# An antibody Fv against a SiaC family regulatory phosphoprotein domain-containing protein from Cytophagales

The target is a SiaC family regulatory phosphoprotein domain-containing protein from Cytophagales, and the sequence shown may be one domain of it.

Target sequence: MLRPLHLERKPDTPAVKFDLNGTLSVAGRSLPENAESFYKPLIDWVDRYADTAEPAVTVLTIELEYFNSSSVKQILMILLKLEELHRKEGKEVQVIWSYNQDDELMEMKGREMESLIDLPFSMQAYSL

Starting antibody, heavy-chain (HC) and light-chain (LC) variable domains, each numbered sequentially: VH: EVKLEESGGGLVQPGGSMKLSCAASGFDINKMTIDWVRQSPEKGLEWVAEIVNILGRLAIHYAESVKGRFTVSRDDSKSSVYLQMNSLRAEDTGIYYCSGFVYSYWGQGTLVTVSA VL: QVVLTQSPGIMSASPGEKVTITCSASSSVNSMYWFQQKPGTSPKLWIYSTSKLASGVPARFRGSGSGTSYSLTISRMEAEDAATYYCQQPHTTPKTFGGGTKLEIK

Every structure and binding outcome described here was computed, not measured in an experiment.

## The tip of CDR-H3

Trial 1 made one replacement, HC phenylalanine 101 to methionine, and it scored far below the starting design, which remained the current lead. HC Phe101 sits in CDR-H3, where it packed on target Val57, Val59 and Gln94. No reliable placement was predicted for HC Met101. Losing the aromatic ring may have mattered, but methionine is also nonpolar, and the contacts alone do not account for so large a drop.

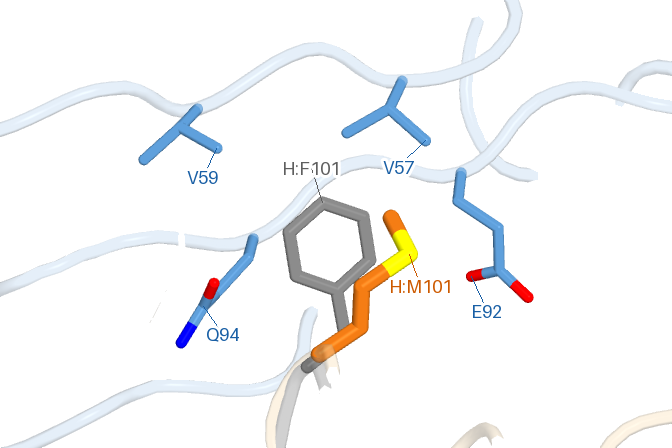
HC phenylalanine 101 (gray) to methionine (orange), laid onto the earlier design's pose, with target Val57, Val59, Glu92 and Gln94 in blue. Here and below, any dashes link polar atoms that lie close in one sampled model; some don't hold up in repeat predictions, and the text doesn't count them.

## CDR-H2 beside target Glu63

Trial 2 combined HC glutamate 50 to serine with HC arginine 57 to lysine. The pair ranked worse than the current lead and was set aside. Both residues lie in CDR-H2. HC Glu50 had only a marginal contact with target Gln124, while HC Arg57 formed a salt bridge with target Glu63. Lysine keeps the positive charge, so charge loss at HC 57 is not the explanation. The new contacts could not be modelled reliably, and the two effects cannot be separated.

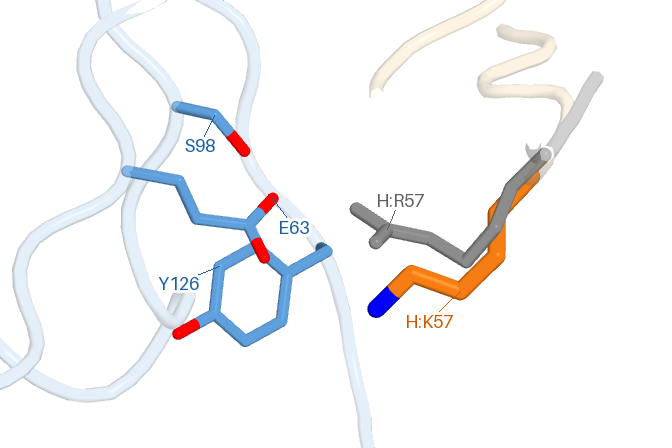
HC arginine 57 to lysine, with target Glu63, Ser98 and Tyr126.

Trial 3 joined HC phenylalanine 27 to valine, in CDR-H1, with HC leucine 55 to tyrosine, in CDR-H2. It scored below the current lead, which stayed in place. HC Phe27 had packed on target Val57, and HC Leu55 on target Thr61 and Glu63. Neither new side chain could be placed with confidence. One replacement shrank a side chain and the other enlarged one, so a poorer fit is a plausible reason, though the pair does not show where.

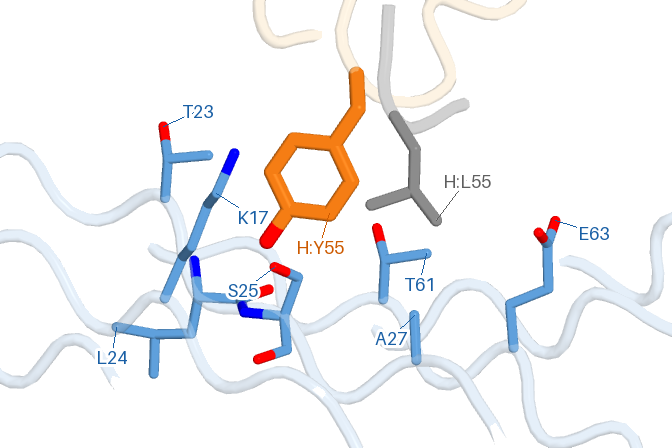
HC leucine 55 to tyrosine, laid onto the earlier design's pose, with target Lys17, Thr23, Leu24, Ser25, Ala27, Thr61 and Glu63.

Trial 4 paired HC leucine 55 to lysine with LC tyrosine 33 to arginine. It ranked far worse, and the current lead was kept. HC Leu55 supplied nonpolar packing against target Thr61 and Glu63; LC Tyr33, in CDR-L1, was only marginally in contact with target Glu114 and Phe121. Putting charged chains at both positions probably weakened nonpolar packing, but the predicted pose was too uncertain to confirm this or to divide the blame.

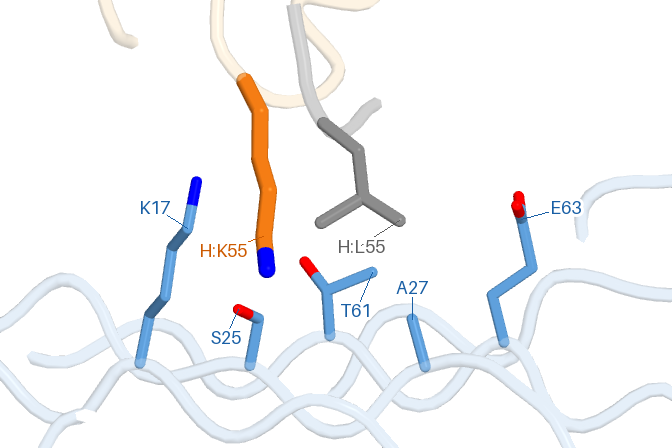
HC leucine 55 to lysine, laid onto the earlier design's pose, with target Lys17, Ser25, Ala27, Thr61 and Glu63.

## CDR-H1 over the target strands

Trial 5 changed HC lysine 31 to aspartate and HC arginine 57 to glycine. It scored about level with the current lead, so nothing was carried forward. HC Lys31, in CDR-H1, had marginal contacts with target Asn21, Thr23, Val59 and Gln94; HC Asp31 instead came only loosely near target Glu112. HC Gly57 had no steady target contact in place of arginine's salt bridge to target Glu63. Because the antibody was predicted in a different pose, this near-tie says little about what either replacement would do at the original site.

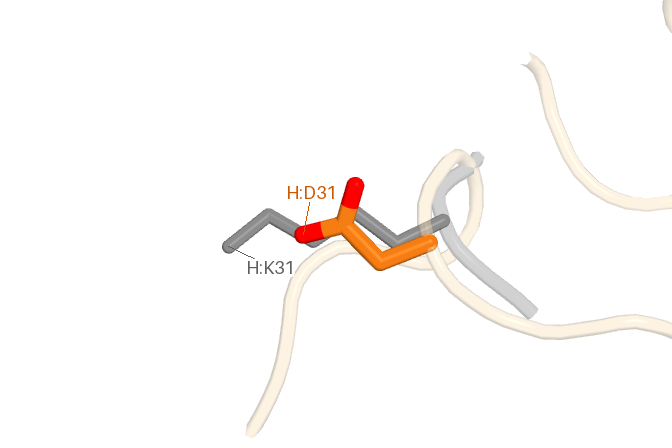
HC lysine 31 to aspartate, with the old binder laid onto the new pose and no target residue close enough to be drawn.

Trial 6 tested HC phenylalanine 27 to histidine alone. The result was roughly equal to the current lead, which was retained. Histidine still packed on target Val57, as phenylalanine had, perhaps because it too offers an aromatic ring. Elsewhere, the hydrogen bond between LC Ser49 and target Glu114 disappeared; the contacts do not show why that loss left the predicted ranking almost unchanged.

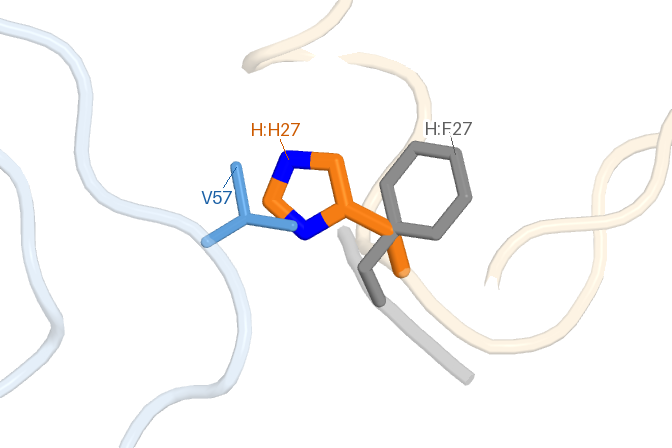
HC phenylalanine 27 to histidine, with target Val57.

## CDR-H2 and the light-chain edge

Trial 7 replaced HC arginine 57 to glutamate, and the design ranked worse; the current lead did not change. The arginine had bridged to target Glu63. Glutamate carries the same negative charge as that target residue, so repulsion in place of attraction is a likely reason. No dependable contacts were predicted for the new side chain.

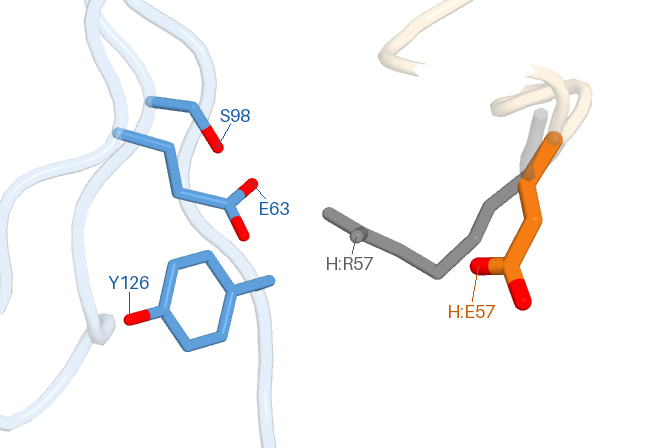
HC arginine 57 to glutamate, with target Glu63, Ser98 and Tyr126.

Trial 8 put together HC glutamate 50 to leucine and LC lysine 52 to methionine. Its score fell far below the current lead, and neither replacement was kept. HC Glu50 had only a marginal contact with target Gln124. LC Lys52, in CDR-L2, did more: its side chain hydrogen-bonded to the backbone of target Glu114 and Ile117 and packed on target Asp118. Methionine has no charged amine to replace those polar contacts, which may have contributed. With both positions altered and no trustworthy pose, the drop cannot be assigned to either one.

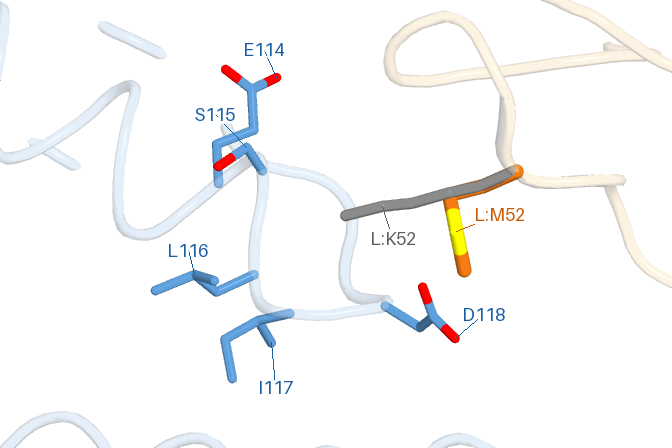
LC lysine 52 to methionine, laid onto the earlier design's pose, with target Glu114, Ser115, Leu116, Ile117 and Asp118.

Trial 9 combined HC arginine 57 to asparagine with LC serine 31 to glycine. This version ranked worse, leaving the current lead as it was. Asparagine is shorter than arginine and uncharged, so it could not reproduce the salt bridge to target Glu63. LC Ser31, in CDR-L1, had only a marginal contact with target Glu114. Losing the salt bridge is the likelier cause, but the new contacts were unresolved and the pair leaves some doubt.

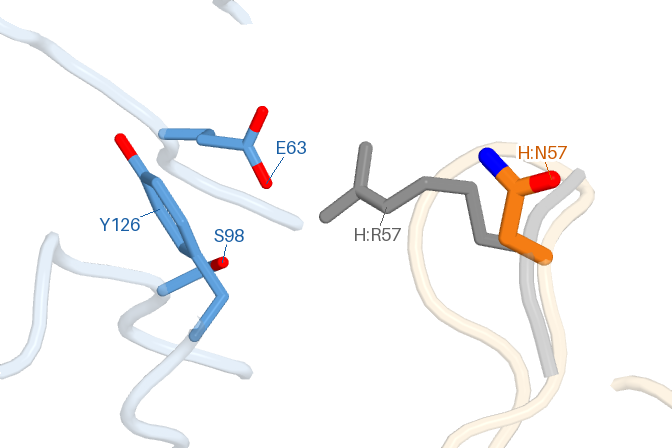
HC arginine 57 to asparagine, with target Glu63, Ser98 and Tyr126.

Trial 10 returned to the same position with HC arginine 57 to glutamine alone, and it too scored below the current lead, which stood. Glutamine is polar but neutral: it might hydrogen-bond, yet it cannot form a salt bridge with target Glu63. That missing charge is a reasonable explanation, although the model gave no clear position for the new side chain.

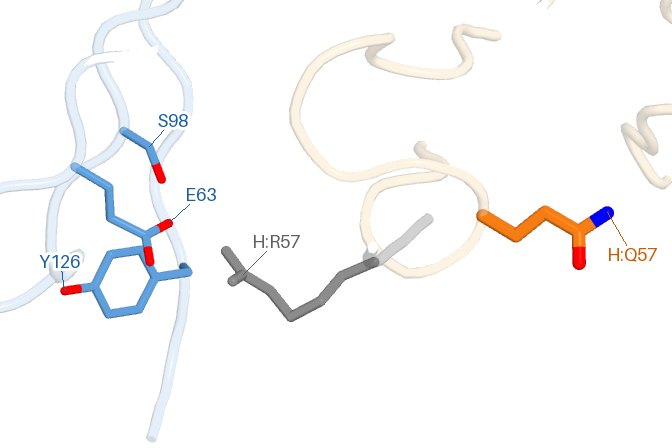
HC arginine 57 to glutamine, laid onto the earlier design's pose, with target Glu63, Ser98 and Tyr126.

Trial 11 made two replacements, HC arginine 57 to lysine and HC phenylalanine 101 to glutamine. The predicted ranking was about the same, and the current lead was not replaced. HC Lys57 made no steady target contact, and HC Gln101 kept packing on target Val57 but not on Val59 or Gln94. HC Ile54 gained packing on target Ile96, while HC Val102 lost its contact with target Ser122. The gain at HC Ile54 may have offset some losses. The near-tie also cautions against treating an aromatic ring at HC 101 as an absolute requirement.

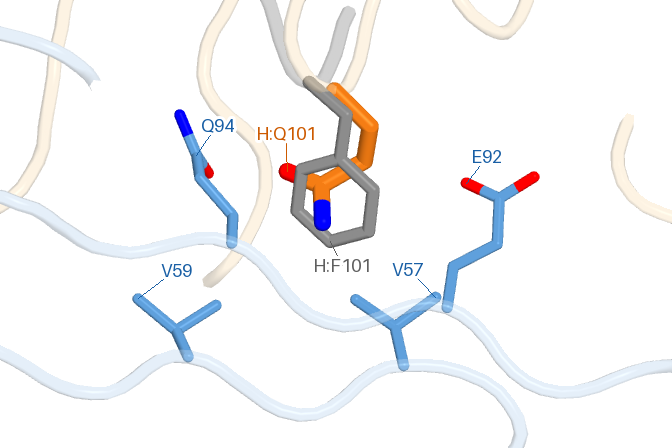
HC phenylalanine 101 to glutamine, with target Val57, Val59, Glu92 and Gln94.

## Behind CDR-H1, and CDR-H3 at target Glu92

Trial 12 changed HC methionine 32 to leucine. It ranked far better and became the current lead. This CDR-H1 residue had no steady target contact before or after the replacement, so direct contacts do not explain the gain. Both side chains are nonpolar; leucine may support the loop better from within the antibody, but that is only an inference.

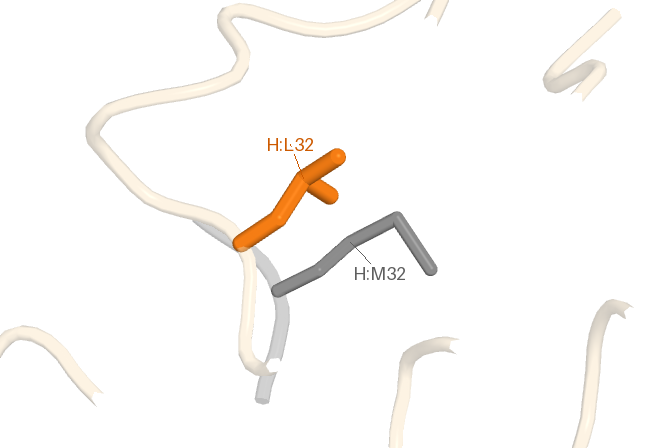
HC methionine 32 to leucine, with no target residue close enough to be drawn.

Trial 13 tested HC valine 52 to proline together with HC tyrosine 105 to arginine on this new lead. The design scored far below it and was dropped. HC Val52, in CDR-H2, packed on target Gln124, and HC Tyr105, in CDR-H3, packed on target Glu92. Arginine's charge is opposite to that of Glu92, so simple charge repulsion there does not explain the result. Proline's rigidity may have disturbed CDR-H2, but no firm pose emerged and the two changes remain entangled.

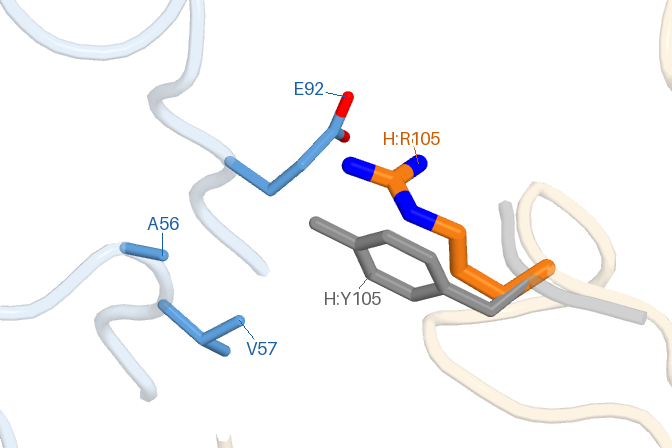
HC tyrosine 105 to arginine, laid onto the earlier design's pose, with target Ala56, Val57 and Glu92.

Trial 14 brought in HC lysine 31 to glutamate and HC tyrosine 105 to phenylalanine. It also ranked far worse, and the current lead held. HC Lys31 had marginal contacts with target Asn21, Thr23 and Val59; HC Tyr105 packed on target Glu92. Phenylalanine keeps the ring but loses the polar hydroxyl, while glutamate reverses the charge at HC 31. Either change could have hurt, and without a confident model the contacts cannot say which did.

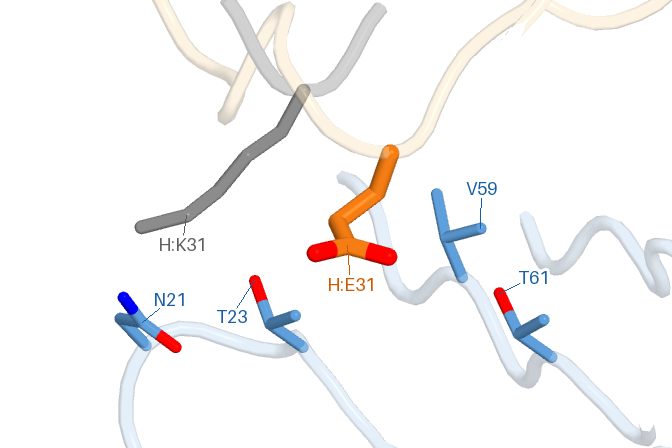
HC lysine 31 to glutamate, laid onto the earlier design's pose, with target Asn21, Thr23, Val59 and Thr61.

## CDR-H1 and the light chain near target Arg111

Trial 15 combined HC threonine 33 to isoleucine with LC asparagine 30 to serine. It scored above the current lead and took its place. HC Thr33 had hydrogen-bonded to target Gln94; HC Ile33 instead packed on target Gln94, Ile96 and Ser122. LC Ser30, in CDR-L1, kept the packing on target Arg111 and added a hydrogen bond to it. HC Arg57 also gained a hydrogen bond to target Ser98. Broader nonpolar packing at HC 33 probably helped, but the pair does not reveal each replacement's share.

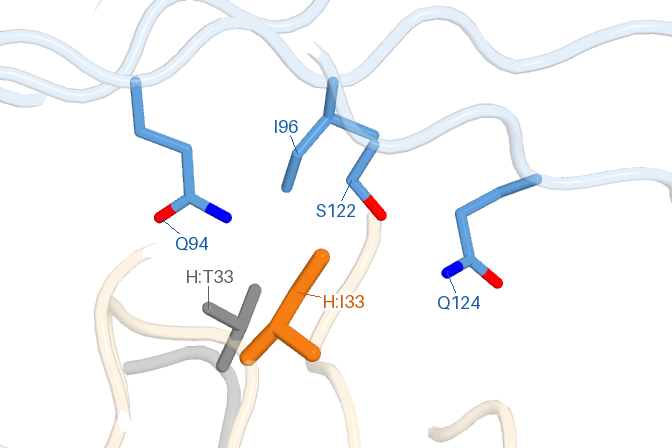
HC threonine 33 to isoleucine, with target Gln94, Ile96, Ser122 and Gln124.

Trial 16 altered two more CDR-H1 residues, HC aspartate 28 to glutamate and HC isoleucine 34 to valine. It came out level with the current lead, so neither was adopted. HC Asp28 had no steady target contact, and HC Glu28 only a marginal one with target Asn21; HC 34 had none in either form. HC Ser104 gained a hydrogen bond to target Glu92, while HC Arg57 lost the one to target Ser98. This exchange may partly explain the balance, as may the mildness of both replacements.

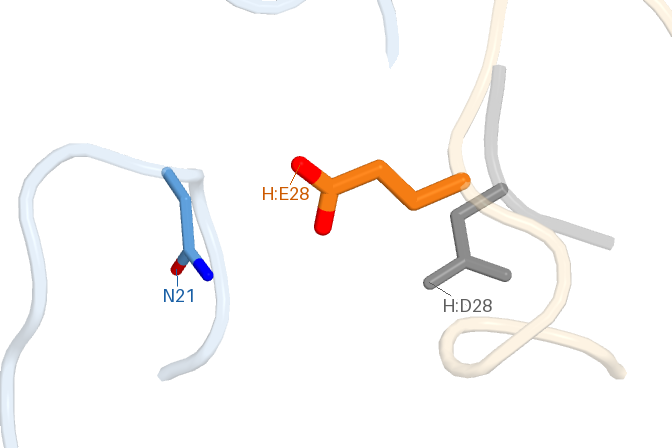
HC aspartate 28 to glutamate, with target Asn21.

Trial 17 paired HC arginine 57 to threonine with LC histidine 91 to phenylalanine. It ranked far worse, so the current lead remained. HC Arg57 had held both its salt bridge to target Glu63 and its hydrogen bond to target Ser98. LC His91, in CDR-L3, hydrogen-bonded to target Arg111 and packed on it. Threonine lacks arginine's charge and length, and phenylalanine lacks histidine's polar ring atoms, so lost polar contacts are a likely cause. Their separate costs are unknown, as the new arrangement was not confidently predicted.

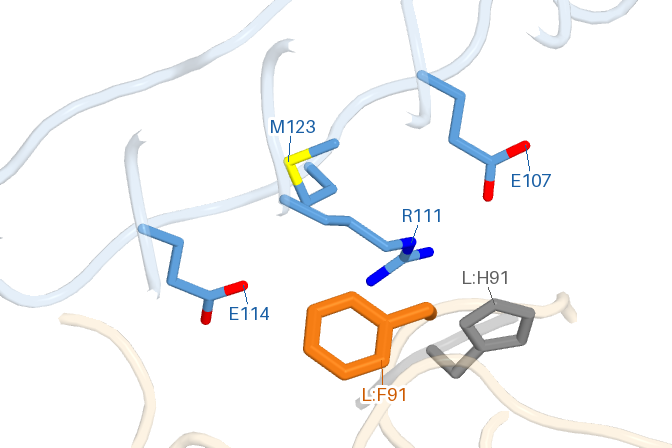
LC histidine 91 to phenylalanine, with target Glu107, Arg111, Glu114 and Met123.

## The whole interface

The best design overall was the one from trial 15, carrying HC Leu32, HC Ile33 and LC Ser30. It ranked far better than the starting antibody, with a confidently predicted interface.

Final design, HC and LC: VH: EVKLEESGGGLVQPGGSMKLSCAASGFDINKLIIDWVRQSPEKGLEWVAEIVNILGRLAIHYAESVKGRFTVSRDDSKSSVYLQMNSLRAEDTGIYYCSGFVYSYWGQGTLVTVSA VL: QVVLTQSPGIMSASPGEKVTITCSASSSVSSMYWFQQKPGTSPKLWIYSTSKLASGVPARFRGSGSGTSYSLTISRMEAEDAATYYCQQPHTTPKTFGGGTKLEIK

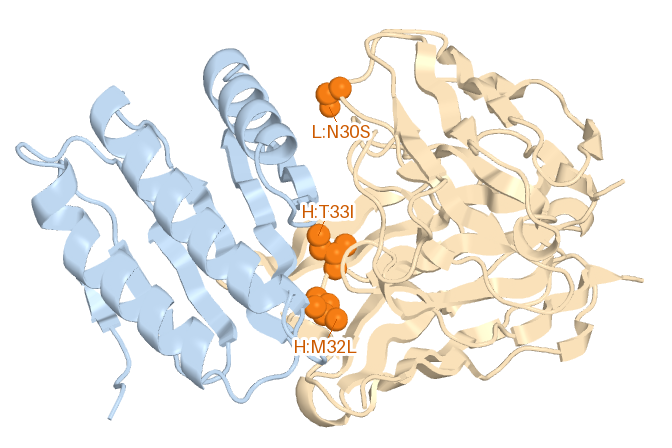
The whole final complex, with the target in pale blue, the binder in pale orange, and side chains that differ from the start as orange spheres.

## What this target wants from a binder

The predictions favor a nonpolar heavy-chain center flanked by well-placed polar contacts. Isoleucine at HC 33 suits target Gln94, Ile96 and Ser122, although its gain arrived together with LC Ser30. Leucine at HC 55 packs on target Thr61 and Glu63; tyrosine and lysine there appeared only in weaker pairs. An aromatic residue at HC 27 suits target Val57, with histidine about as good as phenylalanine. At HC 101, phenylalanine is the safer choice: methionine alone fell far behind, though glutamine held level in a pair.

Arginine at HC 57 is favored for its salt bridge to target Glu63. Glutamate and glutamine each ranked worse alone. Lysine gave mixed results in pairs, and glycine matched arginine only in a pair with a different pose. Tyrosine at HC 105 remains the sensible choice near target Glu92, though its replacements were never tested alone.

On the light chain, the models favor serine at position 30 and histidine at 91 near target Arg111, and lysine at 52 near target Ser115, Ile117 and Asp118. The evidence for all three comes from pairs. LC Tyr48 and Ser49 also contact the target, but were not varied. Finally, leucine at HC 32 shows that a residue without steady target contact can still matter. The main things to avoid are negative charge facing target Glu63 and the loss of several anchoring contacts at once.